Engineer: How does a nanobody grip a surface where charged side chains sit among small nonpolar ones? That is the problem at this largely helix-and-loop site on a TfoX N-terminal domain-containing protein from Alphaproteobacteria.

The target is: MKGKWKQSPPELIAAFDAAIAGRPGVERRQMFGCPCAFLKGNMLSGLFQDQMMVRLSEADRAKASLEAAATPFAPGGRPMREYVVLPPEIVADKRKVGAWLKRAIAHVETMPAKKPPKTKDKA

The starting nanobody is: QVQLVETGGGLVQPGGSLRLSCTASGFTFSSSIMTWYRQAPGKQRELVAVITSDSSYINYTDSVRGRFTISRDNTKNMVYLQMNSLKPEDTAVYYCNVLYYDSWGQGTQVTVSS

This is the structural model for those sequences.
């Protein structure tokens, strides 16, 4: 039996869209039915059910674990190492969520530009 | 199969010191963010300290800042927690882990008597 993803609450979608709005080069896309933000073809943030995750450098993942009480992003029970989930009190605070998105953008800006995902990569 | 073995706990008086050690195997230690957590009876496990793979970023929860020092030795696959000026509220089982890994070792008991 296949499960169905529960959609993100409208207020979370609005907060996400507001937080990414007007940021140069940031593209809003839908990935597997989930709102996501990309920069230079690399995902930097997105929504999954009631969670907002951000893609961070090693140092910023370490910072997020203490400074924001961030948790692993683990859809289907397996953590995606590059991402952390921001807690609801951070997401609800426009200044704080914006600061973490700025860190995610800065991290992704250091990565090579990437074509949109369409095939698996070669390991 | 990540394996984490914590040692160095014990019973100390307030103001005392302990040095915890963690031997790690089953993963690429030198590219992993390492942590110490603690869990007091009846409380949730809390992050105490974090260190990046090359030790370029180190941080602590506020209640231990200035008293605890995390360090690592990538040649020995070990992480350490030097605990100074211990207080009764530091009483807990201490665990090391890879950041975001959800399988835990036995931990090591630290008891600070009042």
């Amino acid at each position: 039996m296949k499960g169905k993803w529960k959609q993100s609450p409208p207020e979370l979608i609005a907060a996400f869209d507001a937080a990414i709005a007007g940021r140069p080069g940031v593209e809003r896309r839908q990935m597997f039915g989930c709102p996501c933000a990309f920069l230079k073809g690399n995902m930097l943030s997105g929504l999954f059910q009631d969670q907002m995750m951000v893609r961070l450098s090693e140092a910023d993942r370490a910072k997020a674990s203490l400074e924001a009480a961030a948790t692993p992003f683990a859809p289907g029970g397996r953590p995606m190492r590059e991402y952390v989930v921001l807690p609801p009190e951070i997401v609800a605070d426009k200044r704080k969520v914006g600061a973490w998105l700025k860190r995610a953008i800065a991290h992704v800006e250091t990565m090579p530009a990437k074509k949109p995902p369409k095939t698996k990569d070669k390991a | 199969q990540v394996q984490l073995v914590e040692t160095g706990g014990g019973l100390v008086q307030p103001g005392g010191s302990l040095r915890l050690s963690c031997t790690a195997s089953g993963f690429t230690f030198s590219s992993s963010i390492m942590t110490w957590y603690r869990q007091a009876p009846g409380k949730q496990r809390e992050l105490v300290a974090v260190i990046t793979s090359d030790s370029s970023y180190i941080n602590y929860t506020d209640s231990v800042r200035g008293r605890f020092t995390i360090s690592r030795d990538n040649t020995k696959n070990m992480v350490y927690l030097q605990m100074n000026s211990l207080k009764p509220e530091d009483t807990a089982v201490y665990y090391c882990n890879v950041l975001y890994y959800d399988s835990w070792g036995q931990g090591t008991q630290v008891t600070v008597s009042s």

Analyst: All structures and outcomes here are computed, and no experiment supports them. Numbering is sequential along each chain, with no antibody scheme. At the start, the binder's CDR2, helped by CDR1 and the framework, lies along the target's helical stretch from E58 to L66. In CDR3, L99 touches target S65, while Y100 reaches target R61, T71, P72 and V84.

Engineer: What does the first trial, T52K, do?

Analyst: Its predicted effect is strongly negative. T52 in CDR2 rests against target E58, but with lysine there is no reliable model of the complex. An opposite charge nearby is evidently not enough, perhaps because the long side chain fits poorly.

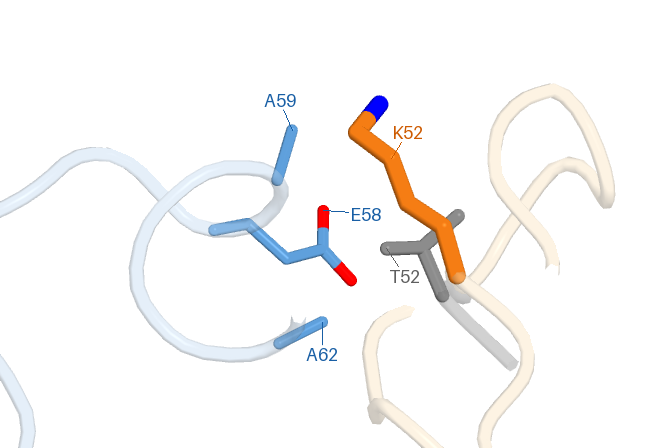
T52K beside target E58, A59 and A62, with the old side chain gray, the new one orange and target residues blue. Here and below, any dashes link polar atoms that lie close in one sampled model; the discussion ignores those that don't recur across predictions.

Engineer: And S53A, next door?

Analyst: Again the predicted effect is strongly negative. Binder S53 hydrogen bonds to target E58 through both backbone and side chain. Alanine lacks the hydroxyl and leaves the binder's placement uncertain, which suggests that this bond helps anchor CDR2.

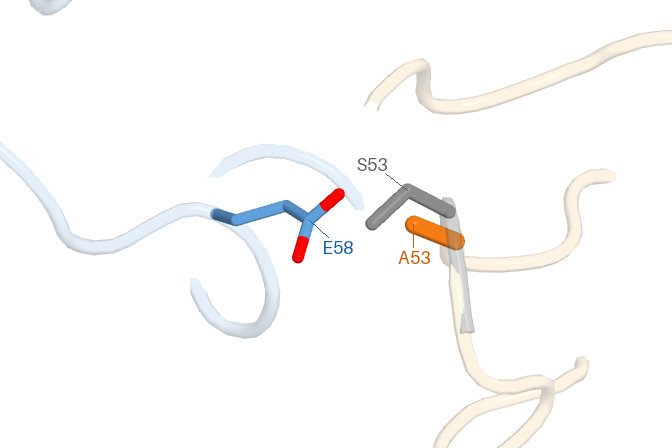
S53A beside target E58.

Engineer: What about S31L+V50L+Y100R?

Analyst: This trial has a large negative predicted effect. Originally, binder S31 grazes target E58, binder V50 contacts target A62 and L66, and binder Y100 covers the patch around target P72. The variant has no dependable pose, so its contacts cannot single out a cause.

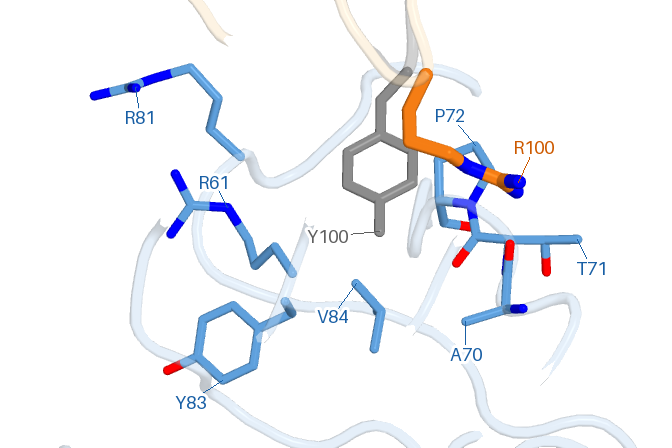
Y100R, laid onto the earlier design's pose, near target R61, T71, P72 and V84.

Engineer: How does S31E+Y57P+L99M fare?

Analyst: The prediction is strongly negative, with no convincing arrangement of the complex. Proline removes a CDR2 ring that lies against target A62 and K63, and it constrains the backbone. The new glutamate may also repel target E58, while methionine alters the contact with target S65. Any of these could contribute.

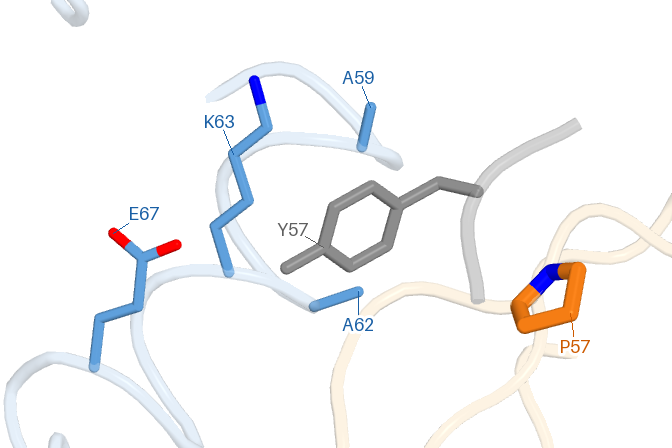
Y57P, laid onto the earlier design's pose, near target A59, A62, K63 and E67.

Engineer: What happens with T52I?

Analyst: The predicted effect is positive, and this becomes the current lead. Isoleucine keeps threonine's contact with target E58 and adds A59, plausibly because a larger nonpolar branch covers the helix better. Binder Y57 also reaches A59, and binder D54 no longer sits close to the like charge of E58. Binder Y100 gains contact with target S65 and a hydrogen bond to the backbone of target A70.

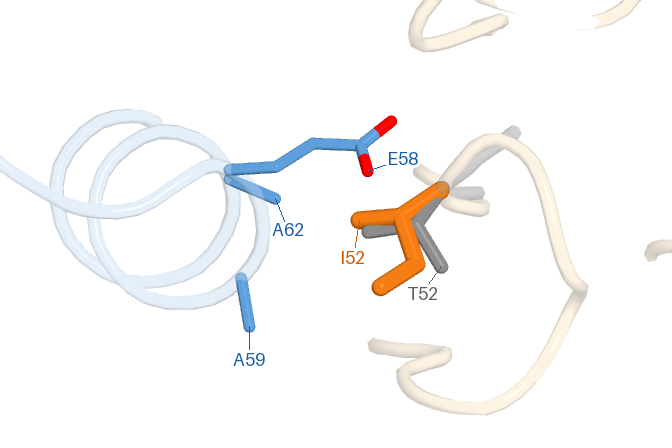
T52I beside target E58, A59 and A62.

Engineer: On that background, what does I33L+Y57F+L99Y do?

Analyst: It has a strongly negative predicted effect. In CDR1, L33 extends beyond target E58 to R61 and A62, while binder F57 keeps tyrosine's partners. Binder Y99 hydrogen bonds to target S65 and reaches P72 and V84, but its neighbour Y100 leaves target S65 and A70 for P79 and R81. That shift may be costly, though no mutation is isolated here.

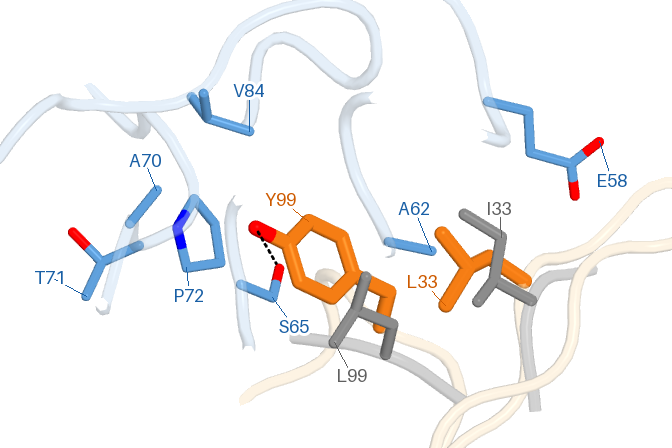
L99Y and I33L with target E58, A62, S65, P72 and V84.

Engineer: And L99Q alone?

Analyst: The predicted effect is negative. Glutamine replaces leucine's packing against target S65 with hydrogen bonds to S65 and the R61 backbone. Binder Y100 trades its bond to target A70 for bonds to R61 and the R81 backbone, and binder V50 loses target L66. The new polar contacts apparently do not repay those losses.

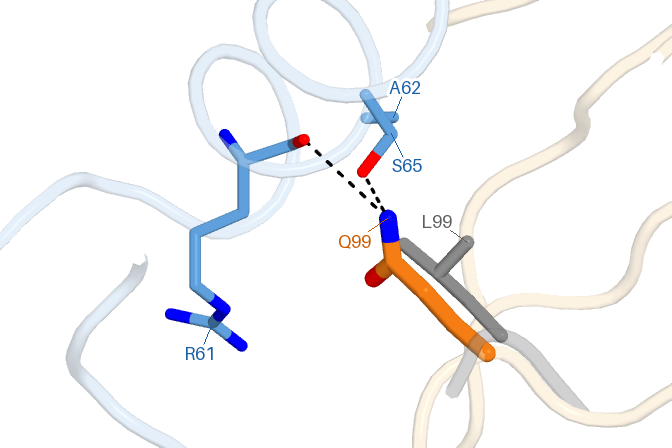
L99Q beside target R61, A62 and S65.

Engineer: What about L99F?

Analyst: That also comes out negative in the prediction. Phenylalanine keeps target S65 and adds P72 and V84, but binder Y100 gives up target S65 and A70 while picking up R81. The adjacent rings seem to compete for one patch.

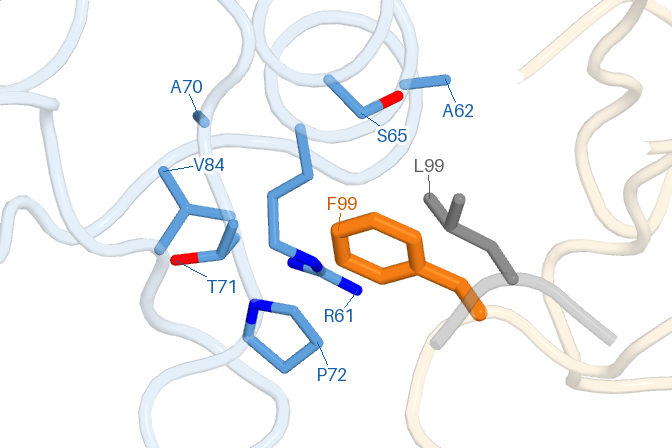
L99F near target S65, A70, P72 and V84.

Engineer: How does S31L+S32F+L99Y compare with the current lead?

Analyst: Its predicted effect is large and negative. The two CDR1 serines hardly engage the target, whereas L31 bonds through its backbone to target R81 and F32 leans against that arginine. Binder Y99 bonds to target S65 and touches P72, and binder Y100 again loses target A70. Ring competition may recur, but the CDR1 mutations could share the blame.

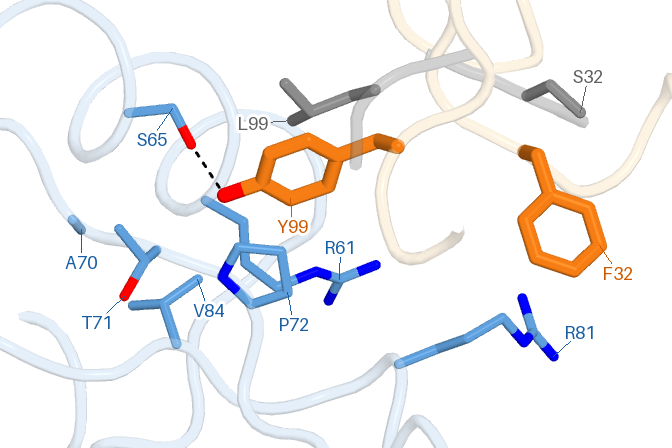
L99Y and S32F with target S65, A70, P72 and R81.

Engineer: What does S32N do?

Analyst: It has a positive predicted effect and joins T52I in the current lead. Asparagine, like serine before it, only brushes target E58, so the contacts do not explain the gain.

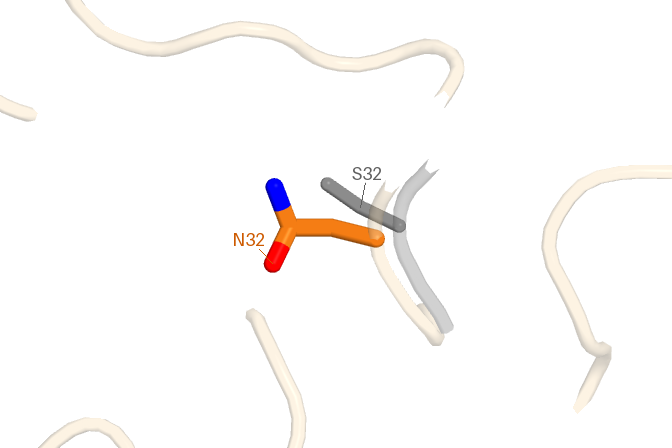
S32N, with no target residue close enough to be drawn.

Engineer: And I52T+L99H+D102N?

Analyst: Together their predicted effect is negative. Threonine loses target A59, and binder D54 is again near target E58, reversing changes seen with T52I. Histidine swaps packing against target S65 for a hydrogen bond, while binder Y100 loses its bond to target A70. Binder position 102 has no steady contact either way. The reversion is a plausible contributor, but its share is unknown.

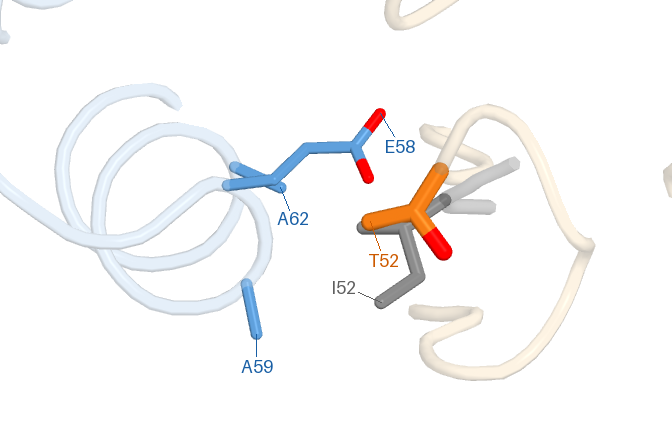
I52T beside target E58, A59 and A62.

Engineer: What comes of S31A+I33T+Y57W?

Analyst: A strongly negative predicted effect. Binder A31 gains a backbone hydrogen bond to target R81, and binder T33 bonds to target E58 where isoleucine packs against E58 and A62. Tryptophan keeps target A59 and A62 but loses K63. Binder L47, V50 and N59 each lose a helix contact too, suggesting a looser fit along this face.

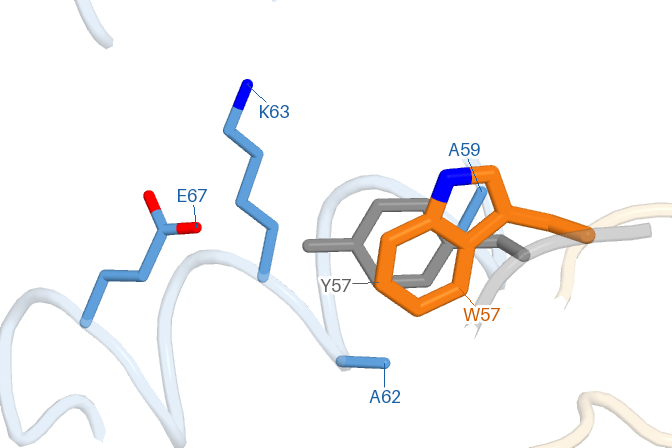
Y57W near target A59, A62, K63 and E67.

Engineer: What about Y100V?

Analyst: The predicted effect is negative. Tyrosine covers target S65, A70, T71, P72 and V84 and bonds to the A70 backbone. Valine contacts only target R81, presumably leaving that patch exposed.

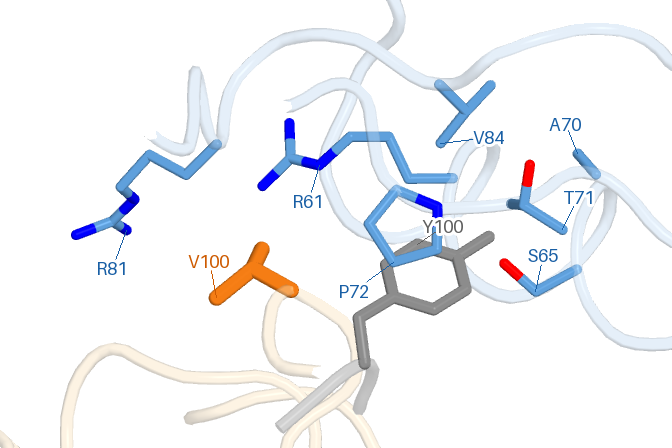
Y100V near target S65, A70, T71, P72, R81 and V84.

Engineer: And L99F, now that the current lead carries S32N?

Analyst: Its predicted effect remains negative. Phenylalanine again extends from target S65 to P72 and V84. Binder Y100 shifts toward target P79 and R81, losing T71, V84 and its bond to A70, which fits the idea of crowding.

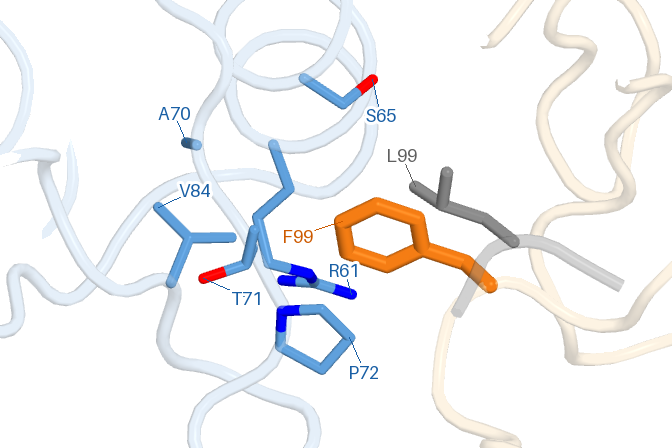
L99F near target S65, T71, P72 and V84.

Engineer: How does L99F+Y100V+D102N fare?

Analyst: The predicted effect is positive, and all three mutations enter the current lead. Where leucine touches only target S65, binder F99 also covers A70, T71, P72 and V84, the patch that tyrosine vacates. Binder V100 rests against target R81, and binder Y101 gains target P79. This comes despite binder V50 losing target L66 and binder N59 losing a hydrogen bond to target E67.

L99F and Y100V are each negative alone on the same background. A reasonable inference is that valine makes room for phenylalanine, which replaces the missing ring. D102N makes no steady contact, and its contribution is not isolated.

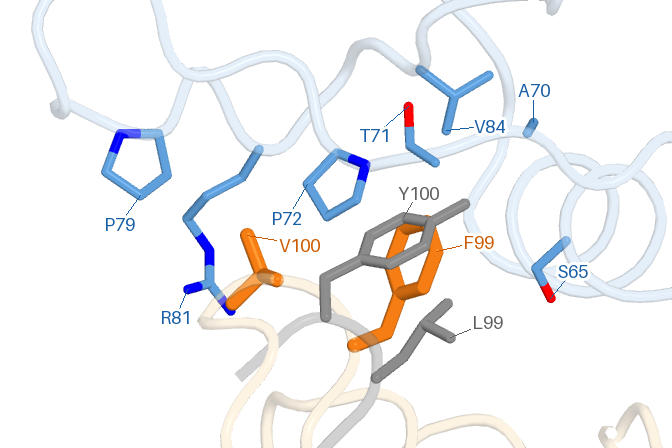
Y100V and L99F with target S65, A70, T71, P72, P79, R81 and V84.

Engineer: What does I52S do?

Analyst: It is negative in the prediction. Serine keeps target E58 but loses A59, and binder D54 again approaches the negative charge of E58. As with threonine, a small polar side chain seems to cover this spot less well.

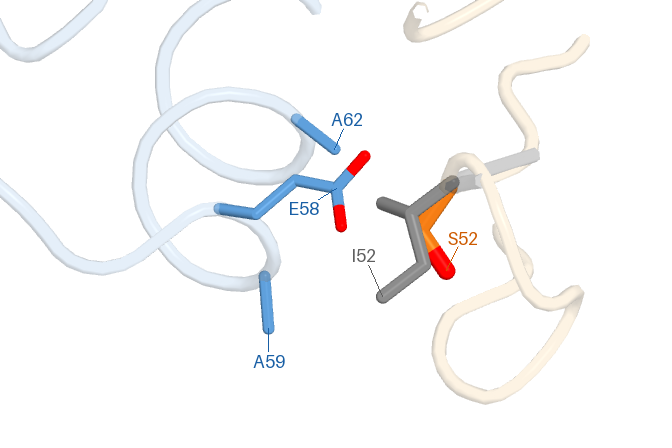
I52S beside target E58, A59 and A62.

Engineer: And Y57R?

Analyst: Here the predicted effect is strongly negative. Tyrosine spans target A59, A62 and K63, whereas arginine retains only A59. Losing the ring probably weakens packing, and a positive charge near K63 may add to the cost.

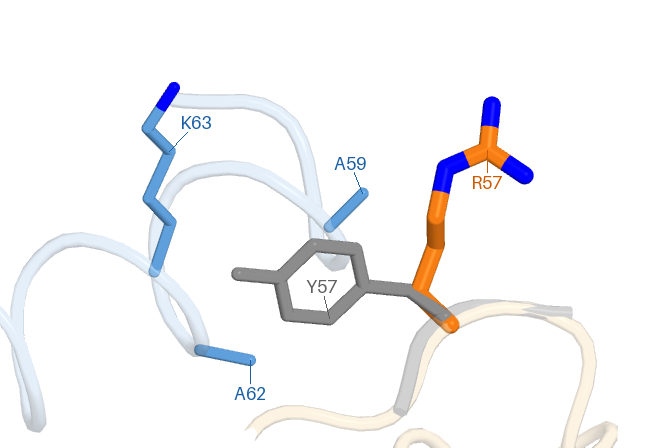
Y57R beside target A59, A62 and K63.

Engineer: What about V100E?

Analyst: The predicted effect is roughly neutral, so valine stays. Glutamate replaces packing against target R81 with a salt bridge, but it also lies near target E58. Attraction and repulsion may cancel.

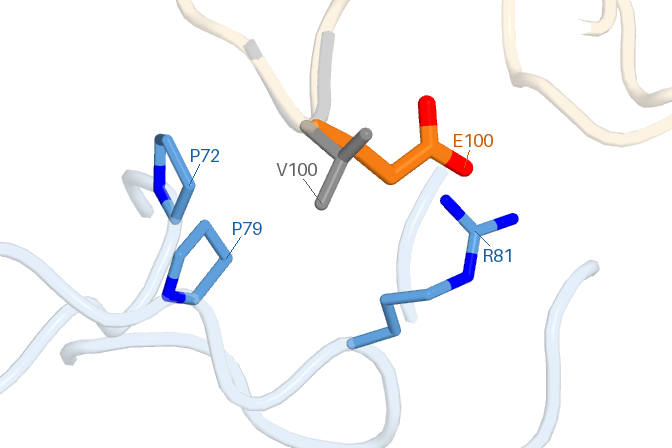
V100E near target P72, P79 and R81.

Engineer: Which design is best overall?

Analyst: The one carrying S32N+T52I+L99F+Y100V+D102N. Relative to the start, the predicted effect is strongly positive, and the interface is modelled with confidence.

Its sequence is: QVQLVETGGGLVQPGGSLRLSCTASGFTFSSNIMTWYRQAPGKQRELVAVIISDSSYINYTDSVRGRFTISRDNTKNMVYLQMNSLKPEDTAVYYCNVFVYNSWGQGTQVTVSS

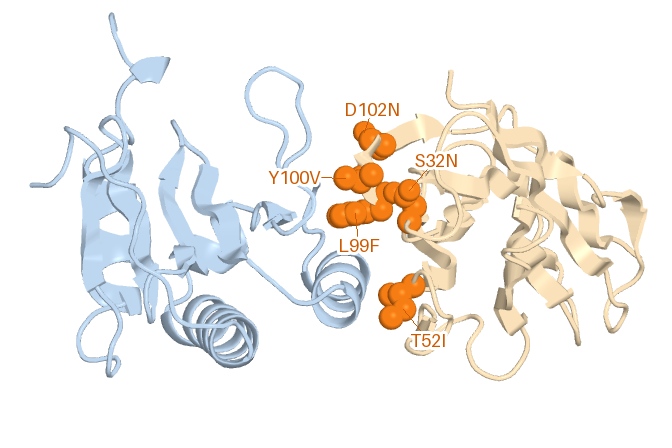
The whole final complex, with the target pale blue, the binder pale orange and side chains that differ from the start as orange spheres.

Engineer: So what does this target want from a binder?

Analyst: Along the helix, the predictions favor a branched nonpolar residue at binder position 52 against target E58 and A59, a hydroxyl at 53 to bond with E58, and tyrosine at 57 across target A59, A62 and K63. Binder I33, L47, V50 and N59 complete that face. In CDR3, they favor one aromatic ring over the patch around target P72 and V84, best supplied by F99 with valine or glutamate at 100 facing target R81. Binder S31 and N32 also hydrogen bond to that arginine in the final model.

The predictions disfavor lysine or small polar residues at binder position 52, alanine at 53, arginine at 57, and large rings at both 99 and 100 or at neither. They also argue against adding hydrogen bonds at the expense of existing packing.